# Fitting a nanobody to a Pontibacter pyrophosphohydrolase

The site on this (deoxy)nucleoside triphosphate pyrophosphohydrolase, from an unclassified Pontibacter, poses a mixed chemical problem. Hydrophobic side chains on helices and strands lie beside charged and polar groups. A binder must bury the former while replacing any hydrogen bonds to water that it takes from the latter.

Target sequence: MIEVVAGIIQRSGMYLIARRAPGKSLAGFWEFPGGKLEAGETHEACLVRELKEELDLEVAVGAYIGESVFGEGENQVRLVAYAAHTKQEHITSTDHDQVRWVDIYEFGDYEFAPADMPIVKALLDRRIAIMEKLMNGLYN

Starting nanobody (VHH): QVQLQESGGGLVQAGGSLRLSCAASGNTDSIDVMGWYRQAPGKEREFVAGIHNDYTQYADSVKGRFTISRDNAKNTVYLQMNSLKPEDTAVYYCAALGILDESQYWGQGTQVTVSS

Computed backbone of the complex, before any changes:
Amino acid sequence: MIEVVAGIIQRSGMYLIARRAPGKSLAGFWEFPGGKLEAGETHEACLVRELKEELDLEVAVGAYIGESVFGEGENQVRLVAYAAHTKQEHITSTDHDQVRWVDIYEFGDYEFAPADMPIVKALLDRRIAIMEKLMNGLYN
Amino acid sequence: QVQLQESGGGLVQAGGSLRLSCAASGNTDSIDVMGWYRQAPGKEREFVAGIHNDYTQYADSVKGRFTISRDNAKNTVYLQMNSLKPEDTAVYYCAALGILDESQYWGQGTQVTVSS
């Protein structure tokens, strides 16, 4: 089992997604940026390191969002997602051919990698729930 | 932590206008949705208007008279209130919501009083 840490990277109500470059596995699929956990590394340290390496991106790591298990046998991948926050607007990537800031409502317009889809659905569900609470009343 | 501070309330005659502001400070990058609520004496707090990026929503009672807008560079949300009625008299509260951490923050409120 390979453990991967992904960042749900937020800036001003927009979320960072990236498309895998040609020649990469799952080329053309969109994903939340991240990378493989190294031995002895915490999830936070992994995410900070991977986002700096791939995107030259400084983040504040936030709450656990969720996880996804994809594949079978020795090729099984566990993707663990964390909130990450940045003030950087301009993003470049070494591993992606497109990087975009998008609204959660727009996630349906993108073909995400299978391992990312449970996280996409969780975020969409949270977005719907919060808007319903907003209109029907909030409690302190 | 996010702190919200409302301003712009006051006394105005019916048919008049006011513009409320709500400035957010602290860890504002976690905020997705901002909105306005109001509470009149003896009544429950009710939704007025909300904004998420370019999407806005309004209570039926204020639609066409009130406009919500947001300046992300200043982390500030505004409520332009036109054609005010005595029924709009209330304490107006700013609220902010985060999707990722399911957070909810409230301001302290600003009084709006509409005289006939």

Numbering is sequential along each chain and follows no antibody scheme. All structures and outcomes here are computed predictions, with no binding measured.

Initially, the binder's CDR1 loop hydrogen-bonds to target Gln10 and Tyr15, while CDR2 meets target Asp103, Tyr105 and Arg127. CDR3 and the framework cover the target helix bearing Ile130 and Leu134, and CDR3 also reaches the strands. Each design is made from, and compared with, the incumbent: the best so far.

## Design 1: D32A and Y55R

D32A in CDR1 and Y55R in CDR2 leave predicted binding essentially unchanged. Ala32 gives up the aspartate's hydrogen bonds to target Gln10 and Tyr15, while Arg55 rests against target Tyr105 as the tyrosine does. Those bonds may be dispensable, or their loss may be offset. The starting nanobody remains the incumbent.

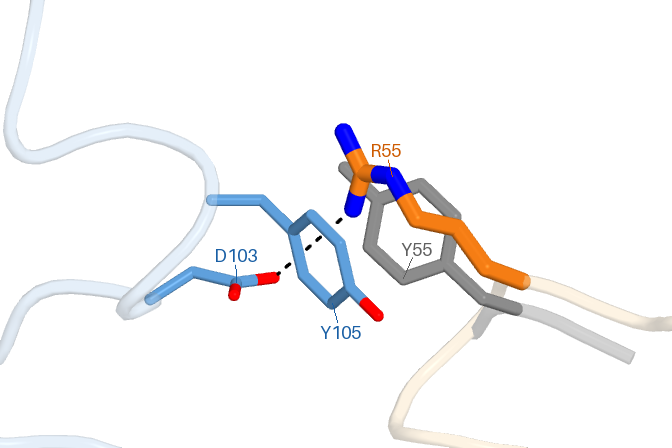
Y55R beside target Asp103 and Tyr105, with the old side chain gray, the new one orange and target residues blue. These views use one predicted model apiece and draw its polar contacts as dashes; the text counts only contacts that most of the models share.

## Design 2: S30D and L97I

With S30D in CDR1 and L97I in CDR3, predicted binding is reduced. Ile97 keeps target Ile130 but exchanges Leu134 and Leu138 for Tyr139. The Asp30 backbone bonds to target Gln10, while binder Asp32 loses its bonds to target Gln10 and Tyr15. Either rearrangement could be responsible, and neither edit is kept.

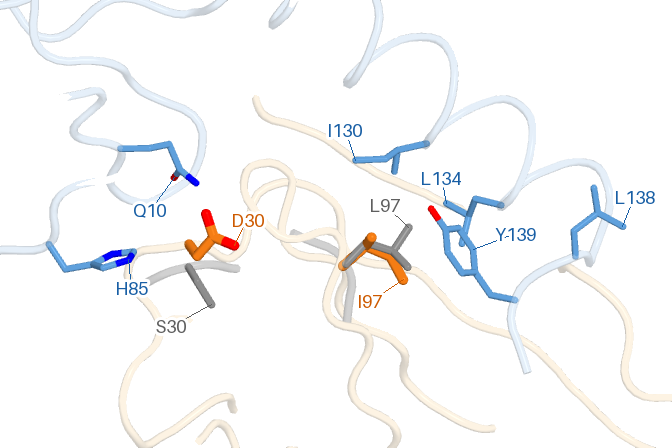
L97I and S30D with target Gln10, Ile130, Leu134, Leu138 and Tyr139.

## Design 3: A95G and G98Y

The CDR3 edits A95G and G98Y greatly reduce predicted binding and are dropped. Gly95 loses a faint contact with target Leu138, and Tyr98, like the glycine, only grazes target Ile130. Hydrogen bonds to target Gln10 and Arg127 disappear elsewhere, but the contacts do not clearly explain so large an effect.

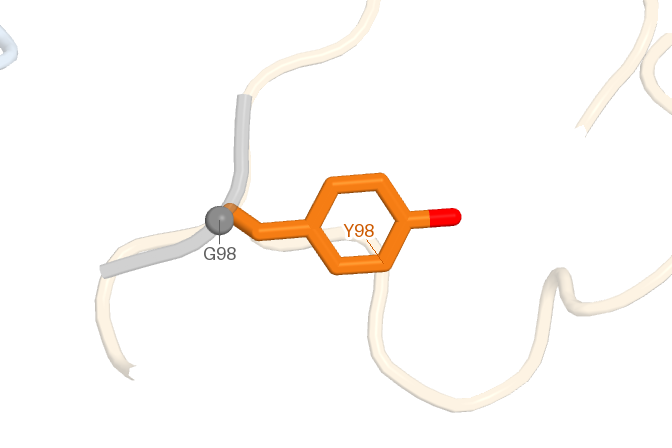
G98Y, with no target residue near enough to draw.

## Design 4: D29Y, L97F and L100K

Predicted binding is sharply reduced by D29Y, L97F and L100K, and no reliable complex emerges. In the incumbent, which stays, Leu100 of CDR3 nestles among target Ile8, Gln10, Tyr15, Ile65 and Ala83. Burying lysine's charge in this largely nonpolar pocket is plausibly costly, although the new aromatic rings may also contribute.

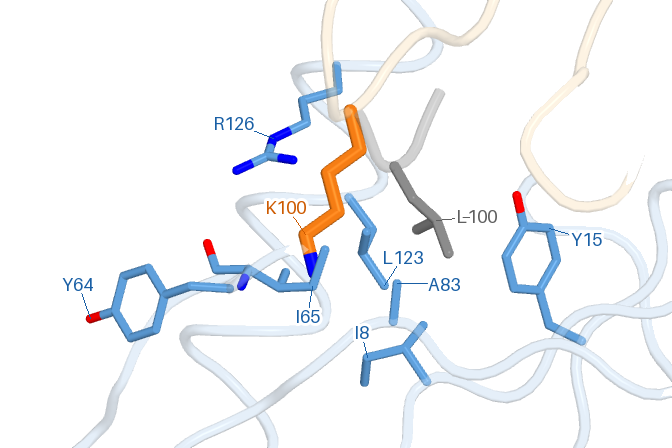
L100K laid onto the incumbent's pose, among target Ile8, Tyr15, Ile65 and Ala83.

## Design 5: D29G, I31W and N53E

Combining D29G and I31W in CDR1 with N53E in CDR2 greatly reduces predicted binding, so the incumbent stands. The new binding geometry is uncertain. Glycine cannot reproduce Asp29's salt bridge to target Lys87, and glutamate might repel target Asp103, to which binder Asn53 donates a hydrogen bond.

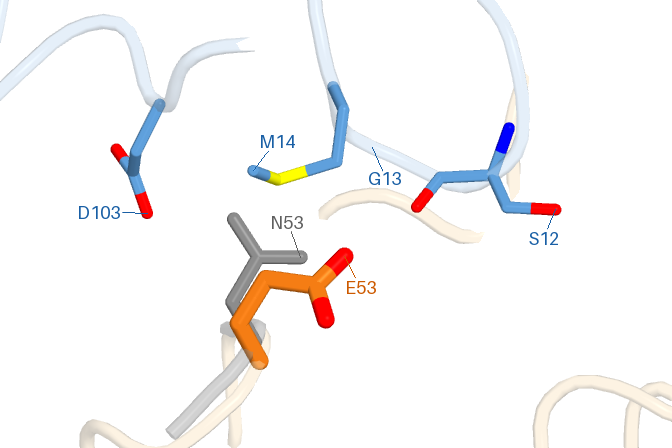
N53E laid onto the incumbent's pose, near target Gly13 and Asp103.

## Design 6: I31D, H52D and N53W

I31D, H52D and N53W reduce predicted binding and are not retained. Both new aspartates form salt bridges with target Arg127. Trp53 spreads over target Gly13, Met14, Asp103 and Tyr105, but lacks the asparagine's hydrogen bonds, and CDR1 loses bonds to target Gln10. The added contacts may not repay those losses and the cost of desolvating two carboxylates.

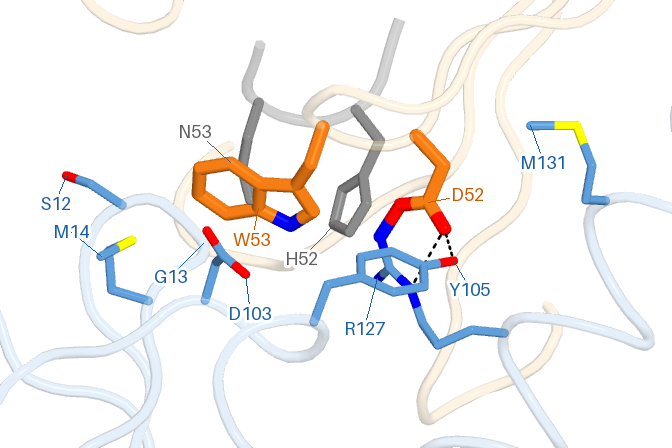
N53W and H52D with target Gly13, Asp103, Tyr105 and Arg127.

## Design 7: D29T, N53P and Y55K

After D29T, N53P and Y55K, predicted binding is reduced. Thr29 loses contact with target His85 and Lys87, and Lys55 only brushes target Tyr105. Pro53 touches target Gly13 and Met14 but has no hydrogen to donate to Asp103. These losses may add up, and the incumbent stays.

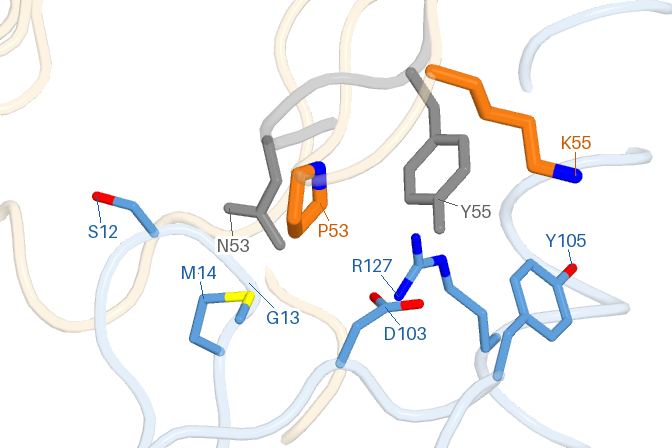
N53P and Y55K near target Gly13, Met14, Asp103 and Tyr105.

## Design 8: D54K and Q57E

The CDR2 edits D54K and Q57E improve predicted binding, making this the new incumbent. Asp54 has no stable target contact, whereas Lys54 just reaches target Glu106. Glu57 lies against target Met135, as the glutamine does. The contacts explain little, though a positive charge may better suit the neighborhood of the target's acidic Asp103 and Glu106.

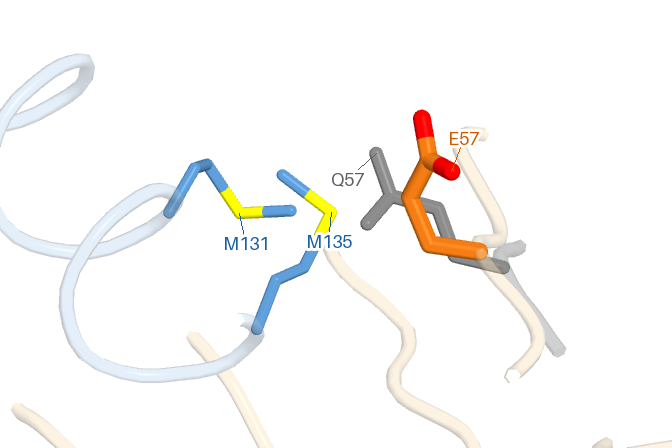
Q57E beside target Met131 and Met135.

## Design 9: S30K, L97R and G98Q

Predicted binding is strongly reduced with S30K, L97R and G98Q, and all three are discarded. Lys30 leans on target His85, and Gln98 scarcely meets the target. Arg97 retains target Leu134 but loses Ile130 and Leu138, suggesting that a charged group is a poor cover for this hydrophobic patch.

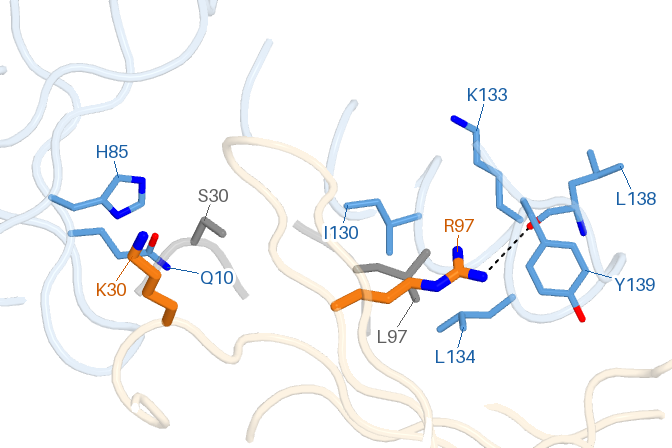
L97R and S30K with target His85, Ile130, Lys133, Leu134 and Leu138.

## Design 10: D29P, D32T and G98S

D29P, D32T and G98S greatly reduce predicted binding and leave the binder's placement uncertain. They remove the carboxylates that engage target Lys87, Gln10 and Tyr15, and proline may also distort CDR1. No single cause can be assigned, and the incumbent holds.

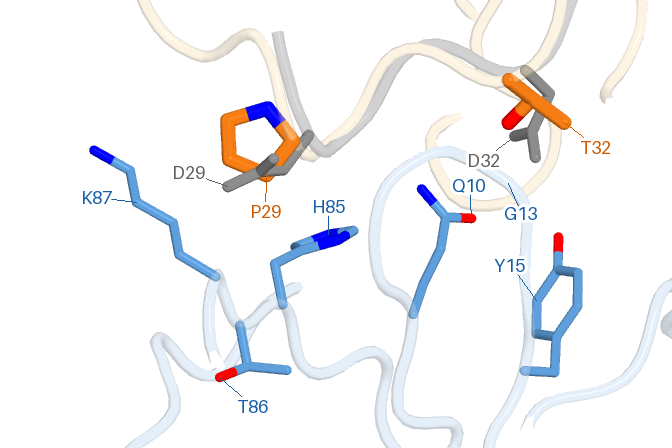
D29P and D32T with target Gln10, Tyr15, His85 and Lys87.

## Design 11: H52L, N53S and Y55R

With H52L, N53S and Y55R in CDR2, predicted binding is improved. In the incumbent, His52 lies against target Arg127 alone, whereas Leu52 also reaches target Tyr105 and Met131. Ser53 preserves the hydrogen bond to target Asp103, and both it and Arg55 press against target Tyr105. Broader packing around a retained polar bond may explain the gain. All three edits join the incumbent.

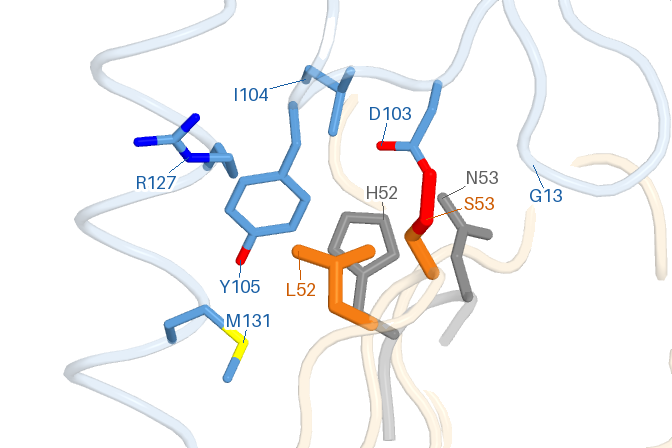
H52L and N53S with target Asp103, Tyr105, Arg127 and Met131.

## Design 12: L97Y and Q104D

Predicted binding is about the same after L97Y and Q104D in CDR3. Tyr97 keeps target Ile130 and trades Leu138 for Lys133 and Leu134. Asp104 replaces a hydrogen bond to target Lys133 with a salt bridge, but also gives up target Leu138. The exchanges appear to balance, and neither edit is adopted.

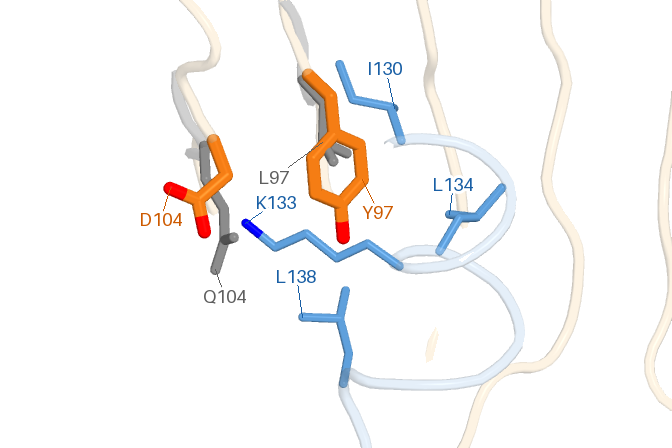
L97Y and Q104D with target Ile130, Lys133, Leu134 and Leu138.

## Design 13: S30T, L97Y and S103A

S30T, L97Y and S103A leave predicted binding effectively unchanged, so the incumbent stays. Thr30 settles against target His85, Tyr97 swaps target Leu138 for Leu134, and CDR3 position 103 still has no lasting contact. Binder Gln104 loses its hold on target Lys133 and Leu138, perhaps cancelling any gain.

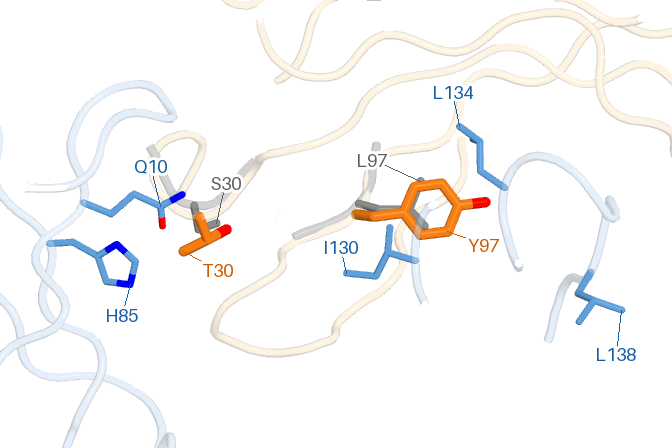
L97Y and S30T with target His85, Ile130, Leu134 and Leu138.

## Design 14: D32I and S53A

Together, D32I and S53A reduce predicted binding sharply and are rejected. Ile32 still touches target Tyr15, and Ala53 touches target Asp103 and Tyr105, but both positions lose their hydrogen bonds. Since design 1 tolerates losing Asp32's bonds, the likelier causes are the missing serine hydroxyl or isoleucine's branched bulk.

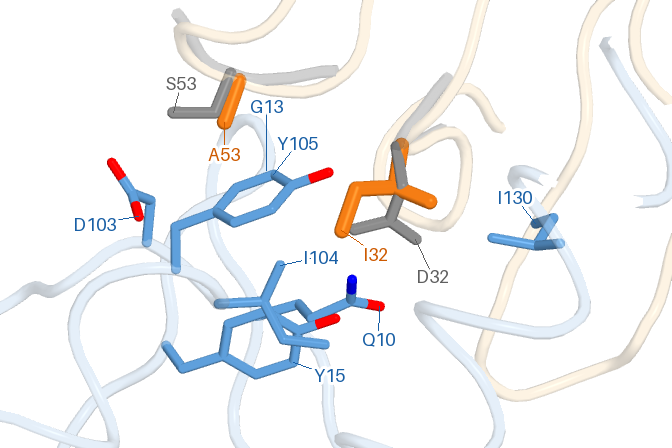
D32I and S53A with target Gln10, Tyr15, Asp103 and Tyr105.

## Design 15: V33A, L97Y and G98T

V33A in CDR1, with L97Y and G98T, improves predicted binding, and all three are carried forward. Ala33 largely withdraws from target Ile130, Met131 and Leu134, while Tyr97 covers target Ile130, Lys133 and Leu134. Thr98 only skims target Ile130. Elsewhere, binder Asp29 gains a backbone bond with target Gly13.

L97Y brings no net gain in designs 12 and 13, which points to its partners here or to the combination. One possibility is that the smaller alanine makes room for the ring.

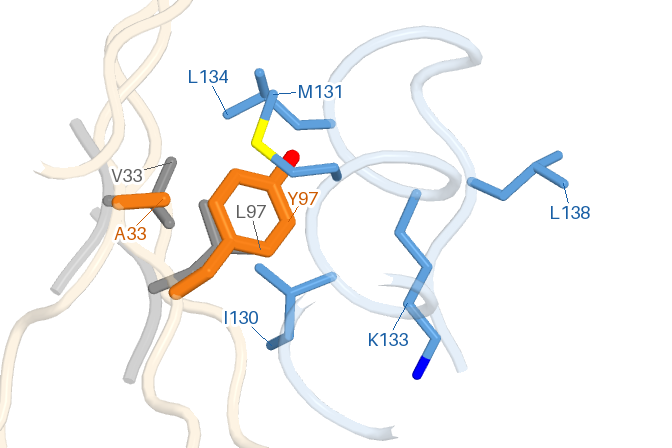
L97Y and V33A with target Ile130, Met131, Lys133 and Leu134.

## The resulting nanobody

Design 15 is the overall best, with predicted binding greatly improved over the start and a confidently modelled interface. It carries V33A, H52L, N53S, D54K, Y55R, Q57E, L97Y and G98T.

Final sequence: QVQLQESGGGLVQAGGSLRLSCAASGNTDSIDAMGWYRQAPGKEREFVAGILSKRTEYADSVKGRFTISRDNAKNTVYLQMNSLKPEDTAVYYCAAYTILDESQYWGQGTQVTVSS

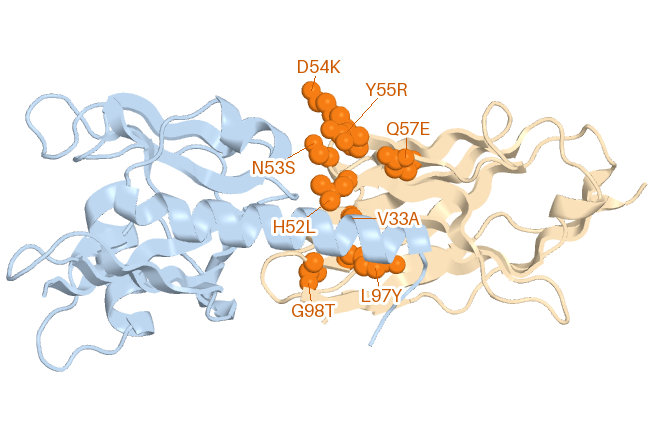
The final complex, with the target pale blue, the binder pale orange and side chains that differ from the start as orange spheres.

## What this target wants from a binder

The predictions favor nonpolar and aromatic side chains over the hydrophobic surfaces. Binder Leu100 fills the pocket on the strands, and both it and Ile99 bond through their backbones to target Arg126. Binder Tyr37, Phe47 and Tyr97 surround target Leu134, with leucine also serving at position 97.

In CDR2, the favored combination has leucine at 52, a small hydrogen-bond donor at 53 facing target Asp103, and Lys54, Arg55 and Glu57. In CDR1, it has Asp29 against the target's Ser12–Gly13 loop and Asp32 bonded to target Gln10 and Tyr15, although alanine at 32 is tolerated in one design.

The predictions disfavor designs with a positive charge at binder position 97 or 100, a branched threonine or isoleucine at 32, a replacement for Asp29, or a residue at 53 that does not bond to target Asp103. Position 98 follows no simple size rule. Because every design combines edits, these single-position preferences remain inferences.